The target was a HEAT repeat domain-containing protein, or possibly one domain of it: MAREVEGVPRAVKDLVRALFGDDVDVRKRAADVARRITEAEPAPLERYADELAGLLAELPVEESRTRWHLGLVVPRVATTREQRLRAARLMMTLADDPSNVVRCSAVEGMGLLALVEPSLRDAAEEMVERFLREGTLANKNRARHVGQMLRKRDRGSEGAK

The starting binder was a nanobody (VHH): QVQLQESGGGLVQPGGSLRLSCAASGFLLFLYWMSWVRQAPEKGLEWVSTINQDGDTTYYKDSVKGRFTVSRDNAKNTLYLQMNSLKPEDAAQYYCARVRTGLRPMDISYLSLRGQGTQVTVSS

Backbone model:
Amino acid sequence: MAREVEGVPRAVKDLVRALFGDDVDVRKRAADVARRITEAEPAPLERYADELAGLLAELPVEESRTRWHLGLVVPRVATTREQRLRAARLMMTLADDPSNVVRCSAVEGMGLLALVEPSLRDAAEEMVERFLREGTLANKNRARHVGQMLRKRDRGSEGAK
Amino acid sequence: QVQLQESGGGLVQPGGSLRLSCAASGFLLFLYWMSWVRQAPEKGLEWVSTINQDGDTTYYKDSVKGRFTVSRDNAKNTLYLQMNSLKPEDAAQYYCARVRTGLRPMDISYLSLRGQGTQVTVSS
């Protein structure tokens, strides 16, 4: 425990500093790196969960690639109920974003949250249903994947005990 | 187990007031825009009011503006409609409704969940 807290890599601290810097292109690249890191292991960025949620909330709509990446990072690093509910509220906003890829993050992020926060399951399923009915091809493909992920969790849960 | 439960309807005289409540269970109200809709006998469903997630943006049908006030208490998972200066034409079954994602605040075709309703009757 102490080594992991004290051992936050300098590269992670530099990554977070880049996310909050003034250069839009550097921020975009940093967000992509954060997305890749958290796909493999969210723990190094979990201590920054509140700051990353705040950044996503305040980024201009025009930074669509950065918002796409953070739309996945923020759900992955939310470890408390309060953080997960804040992340869910952000996913609801992203679900109406003009950017197709940001909307894909919205449905995937909501699905990820619903796997660990049962009170969010209905919202995730509603978003999947909407995207299957009305989404672009990319939105439909992502929603189909999320729906399958949620159903797979159900089978695992029923099979226990 | 996801449901909305309306209450607070009743019989009032013209000019009277009622306060409707809508309790949500099985889901988190704060994620959603919410609406009030109503249906008079043998008529279609009519939009009345909509409120955003935080309650700082509200919309009203023209005929109820200034008389009705929509509000919400997210901590109690509850939506409200204060109805003042009631008229005979306001008599209807009132429903609270959840607006699905992909929000169009005045379009009742985008409602994803509706309660059983509460009856408002205005005596002549």

The site lay on target helices, where a hydrophobic patch of Leu85, Ala88, Met92, Leu120 and Ala123 sat among acidic residues (Asp96, Asp122, Glu126, Glu134) and basic ones (Arg81, Arg89, Arg130, Arg133). The binder's CDR1 loop covered the patch, CDR2 reached Arg89, and CDR3 met many of the remaining charges. Numbering is sequential along each chain and follows no antibody scheme. All structures and binding outcomes were computed, not measured. Each trial was compared with the parent, the best design up to that point.

Trial 1 introduced Y32W+T101S+G102I, and the result was a predicted improvement in binding. In CDR1, Trp32 gave up the tyrosine's hydrogen bond to target Glu126, but its larger ring lay against Ala123 and Glu126 as well as Met92. In CDR3, Ser101 hydrogen-bonded to target Asp96, whereas threonine had contacted Met92 and Arg130. Ile102 kept the backbone hydrogen bond to Asp96 and added packing that glycine could not supply. Elsewhere, binder Arg100 gained a backbone hydrogen bond to target Arg130, while binder Gln53 and Ser112 lost contacts. No single mutation could be credited, and all three passed into the new parent.

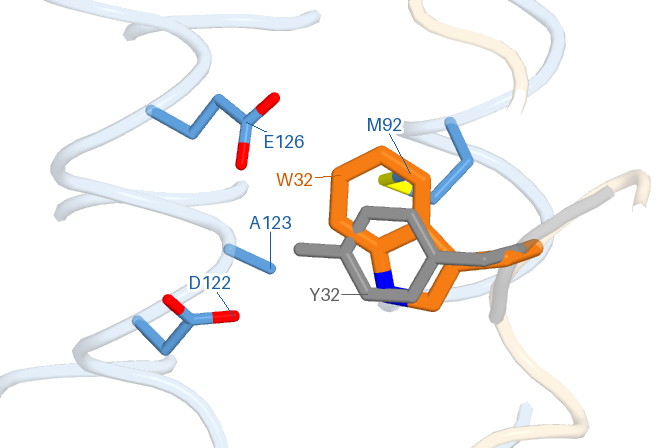
Y32W is shown with the old side chain in gray, the new one in orange, and target Met92, Asp122, Ala123 and Glu126 in blue. Only one of the repeated predictions is pictured each time, with dashes for its possible hydrogen bonds; a bond that most other predictions lack is treated as absent in the text.

In trial 2, S101L appeared to leave predicted affinity lower. Leucine rested against target Asp96 but could not form serine's hydrogen bond, suggesting that a hydroxyl suited this carboxylate better than a hydrocarbon did. Ser101 was kept.

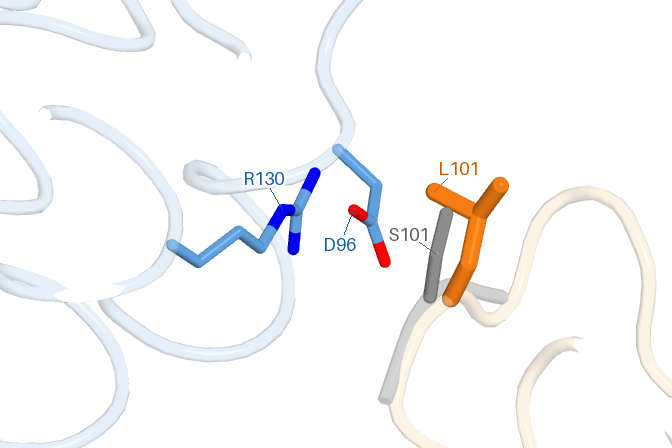
S101L is shown with target Asp96 and Arg130.

Applied in trial 3, F30R+L31H+S101T was predicted to be strongly detrimental to binding. In the parent, Phe30 had lain against target Leu85 and Arg89, Leu31 against Ala88, Arg89, Met92 and Leu120, and Ser101 had bonded to Asp96. The variant could not be placed reliably, so its contacts were unknown. Polar side chains over the hydrophobic patch were a plausible cause, although the mutations were not separated.

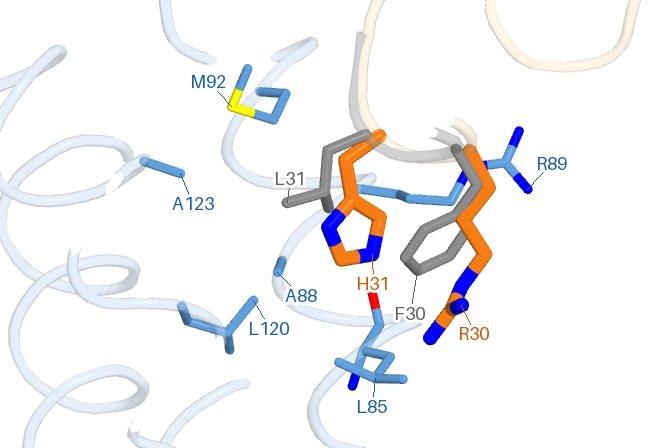
L31H and F30R are overlaid on the parent's pose, near target Leu85, Ala88, Arg89, Met92 and Leu120.

Trial 4 introduced L31F, and a large decline in predicted binding followed. No dependable binding arrangement emerged. Leucine had fitted among target Ala88, Arg89, Met92 and Leu120, and since phenylalanine is also hydrophobic, size and shape probably mattered here too.

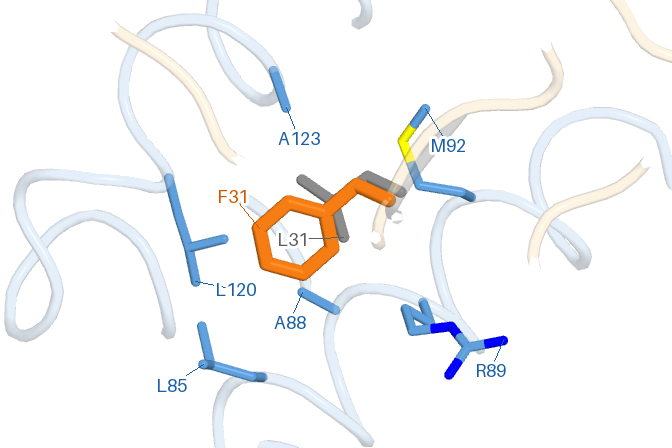
L31F is shown among target residues including Ala88, Arg89, Met92 and Leu120.

In trial 5, F30T+Q53E+R100H seemed to leave modelled affinity lower. Thr30 replaced aromatic packing with hydrogen bonds to target Arg89, and Glu53 in CDR2 settled against that arginine, while binder Leu31 lost its contact with it. His100 kept the backbone bond to target Arg130 and bonded to and packed against Glu126, but lacked arginine's salt bridge to Glu134. The new contacts apparently did not repay the losses, and the parent was retained.

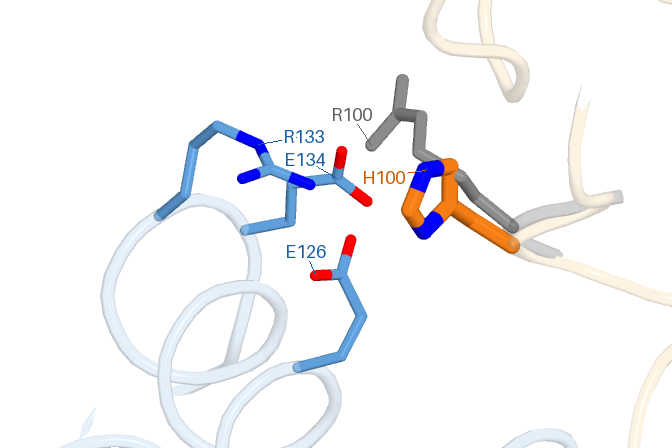
R100H is shown with target Glu126, Arg133 and Glu134.

In trial 6, W32K+I102K was predicted to be highly detrimental to binding. The parent's Trp32 had covered target Met92, Ala123 and Glu126, and its Ile102 had lain against Asp96. Although each lysine thus had a potential acidic partner, the variant found no reliable position. Flexible, charged side chains may have been poor substitutes for nonpolar bulk at either or both sites.

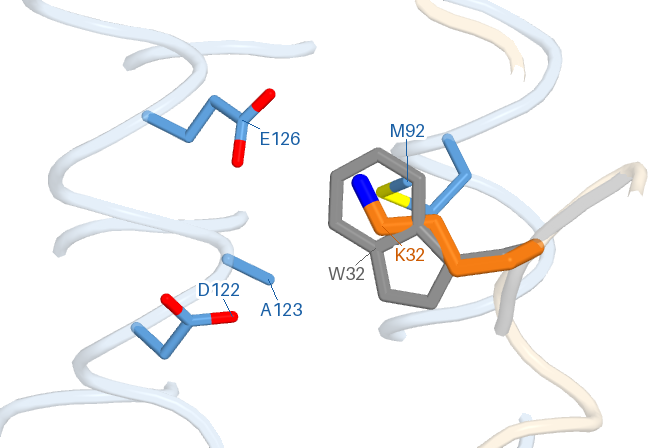
W32K is overlaid on the parent's pose, with target Met92, Asp122, Ala123 and Glu126.

Introducing F30K in trial 7 brought a decline in predicted binding. Lysine only grazed target Leu85 and Arg89, against which the phenyl ring had rested. Lost packing, perhaps compounded by a positive charge near Arg89, was the likely explanation.

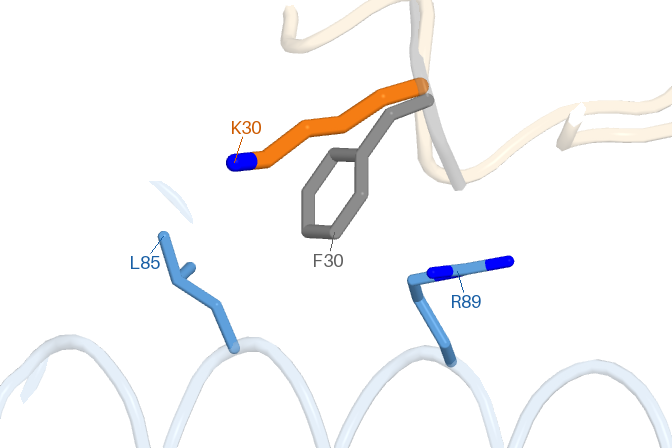
F30K is shown with target Leu85 and Arg89.

In trial 8, L28E appeared to leave predicted affinity about where it was. This CDR1 leucine had packed against target Leu85 and Ser119. Glutamate lost the Leu85 contact but added a hydrogen bond to Ser119 and a salt bridge to Arg81. The polar gains seemingly balanced the hydrophobic loss, and the mutation was not carried forward.

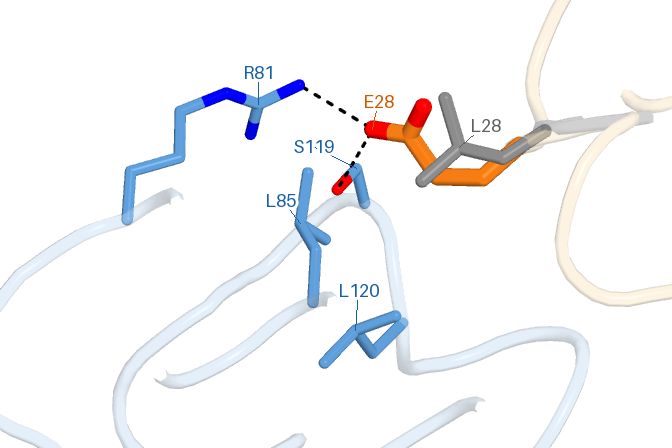
L28E is shown with target Arg81, Leu85, Ser119 and Leu120.

Applied in trial 9, F30Q+Q53Y was predicted to be roughly neutral for binding. Gln30 exchanged the ring's packing for a backbone hydrogen bond to target Arg89, while Tyr53, like the glutamine before it, only brushed Arg89, Met92 and Thr93. An aromatic residue at position 30 therefore seemed dispensable, at least in this pairing. Neither mutation was kept.

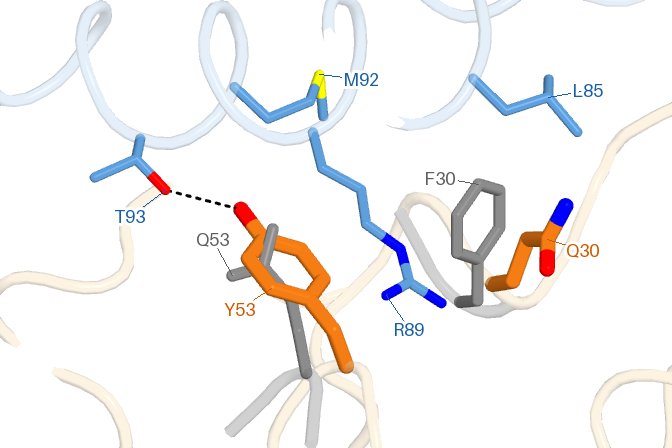
Q53Y and F30Q are shown with target Leu85, Arg89, Met92 and Thr93.

Trial 10 introduced F27N+R98K, and predicted binding fell sharply. Phe27 in CDR1 had made only glancing contact with target Asp122, whereas Arg98 in CDR3 had formed salt bridges to both Asp122 and Glu126. The variant's placement was uncertain. Lysine keeps the charge but lacks the broad guanidinium group that can span neighboring carboxylates, and losing Phe27 may also have disturbed its loop.

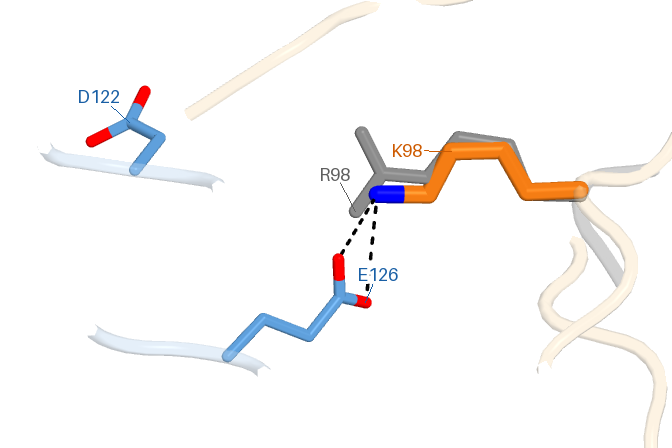
R98K is shown with target Asp122 and Glu126.

In trial 11, R100D seemed to leave computed affinity far lower. Binder Arg100 had paired with target Glu134 while sitting near the like charge of Arg133. Aspartate might have suited Arg133, but no trustworthy complex emerged, possibly because it removed the salt bridge and brought a negative charge near Glu126 and Glu134.

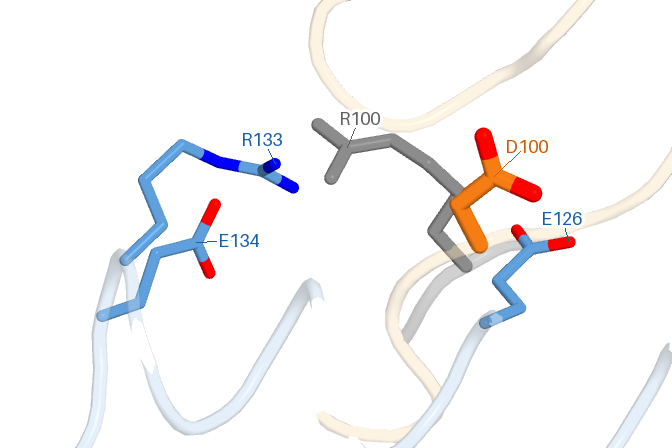
R100D is overlaid on the parent's pose, with target Glu126, Arg133 and Glu134.

Applied in trial 12, R100W was predicted to be beneficial for binding. Tryptophan preserved the backbone hydrogen bond to target Arg130 and, in place of the salt bridge, packed against Arg130 and Glu134. A broad, neutral ring can lie along the aliphatic parts of charged side chains, and it presumably also relieved repulsion from Arg133. This variant became the parent.

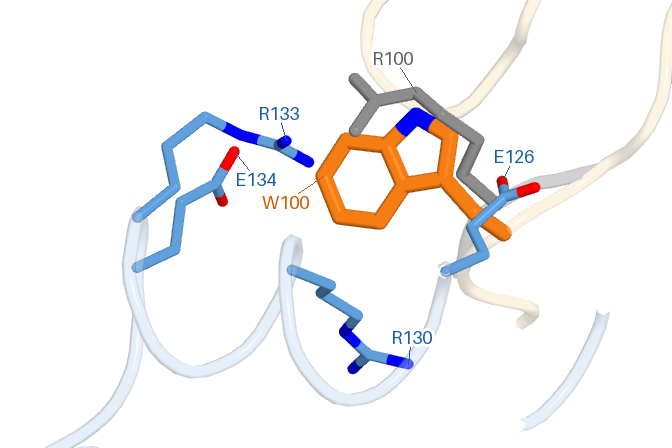
R100W is shown with target Glu126, Arg130, Arg133 and Glu134.

Introducing D107R in trial 13 produced a large decline in predicted binding. Neither residue at this CDR3 position made lasting contact with the target. However, binder Arg114, in the framework, lost its salt bridge to target Glu126, while binder Ser112 gained a hydrogen bond to it. The charge reversal may have acted indirectly through the loop's shape.

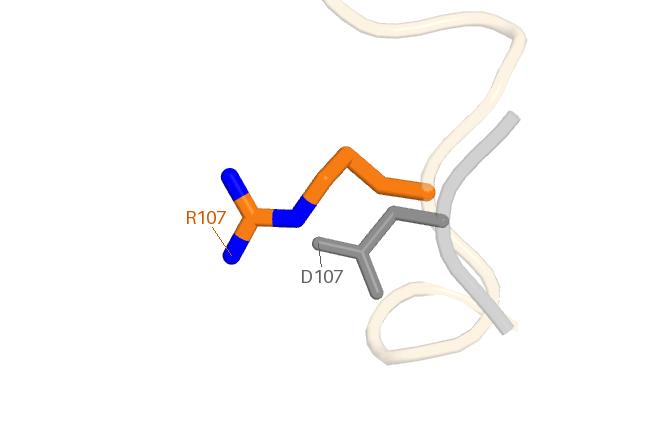
D107R is shown with no target residue close enough to be drawn.

In trial 14, L28I appeared to leave predicted affinity much lower. Both isomers packed against target Leu85 and Ser119, so the contacts did not explain the result. Leu28 was retained.

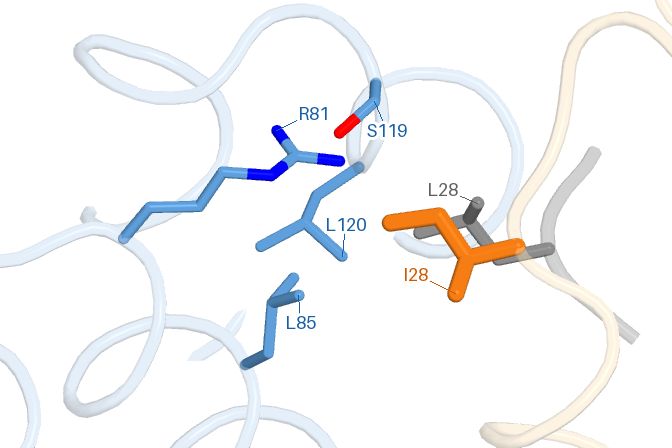
L28I is shown with target Arg81, Leu85, Ser119 and Leu120.

In trial 15, R98V was predicted to be severely detrimental to binding. Short, uncharged valine could not reproduce the salt bridges to target Asp122 and Glu126, and the variant had no well-defined position on the target. This single mutation supported the importance of binder Arg98, which trial 10 had only suggested.

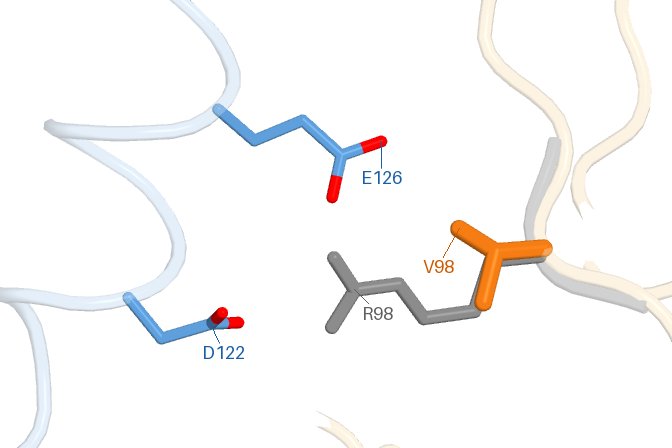
R98V is overlaid on the parent's pose, with target Asp122 and Glu126.

Trial 16 introduced F30L+W100R, and the result was improved predicted binding. Leu30 lost the ring's contact with target Leu85 but combined packing against Arg89 with a backbone hydrogen bond to it. Restored Arg100 traded tryptophan's packing for the salt bridge to target Glu134, again near Arg133, and binder Ile102 gained contact with target Thr93. Both mutations were kept. The variant differed from the trial 1 design only by F30L, so the gain over that design belonged to leucine and did not show that arginine surpassed tryptophan.

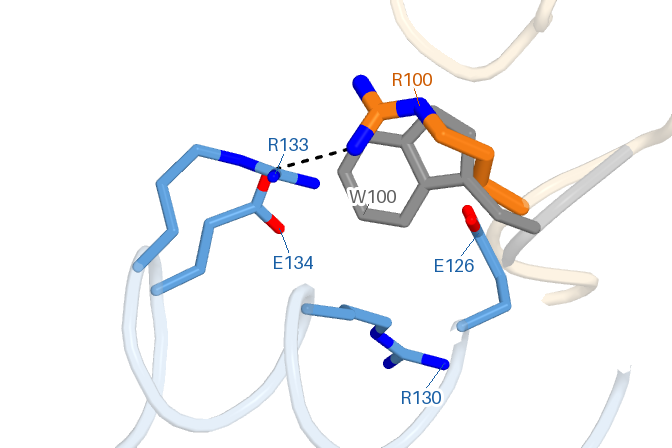
W100R is shown with target Glu126, Arg130, Arg133 and Glu134.

The best design overall carried F30L+Y32W+T101S+G102I, had a confidently modelled interface, and was predicted to bind far better than the starting nanobody: QVQLQESGGGLVQPGGSLRLSCAASGFLLLLWWMSWVRQAPEKGLEWVSTINQDGDTTYYKDSVKGRFTVSRDNAKNTLYLQMNSLKPEDAAQYYCARVRSILRPMDISYLSLRGQGTQVTVSS

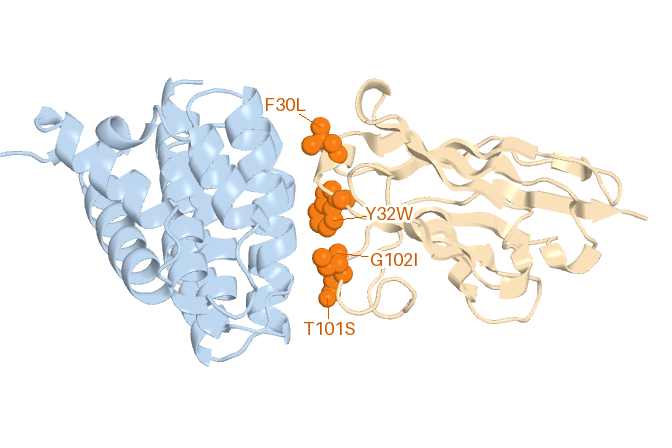
The final complex is shown with the target in pale blue, the binder in pale orange, and side chains that differ from the start as orange spheres.

For this target, the predictions favored a well-fitted hydrophobic CDR1 flanked by specific polar contacts. That meant Leu30 against target Arg89, Leu31 in the hydrophobic patch, and Trp32 across Met92, Ala123 and Glu126. In CDR3, they favored Arg98 bridging target Asp122 and Glu126, a small hydrogen-bonding Ser101 and a nonpolar Ile102 at Asp96, and tryptophan or arginine at position 100, reaching Glu134. Trp32 and Ile102, however, were never tested individually. Salt bridges from binder Asp54 to target Arg89 and from binder Arg114 to target Glu126 rounded out the interface.

The predictions disfavored lysine at binder position 30, phenylalanine at 31, loss of arginine at 98, aspartate at 100 and leucine at 101. They also argued against changes that the direct contacts made look harmless: isoleucine at 28 and charge reversal at 107.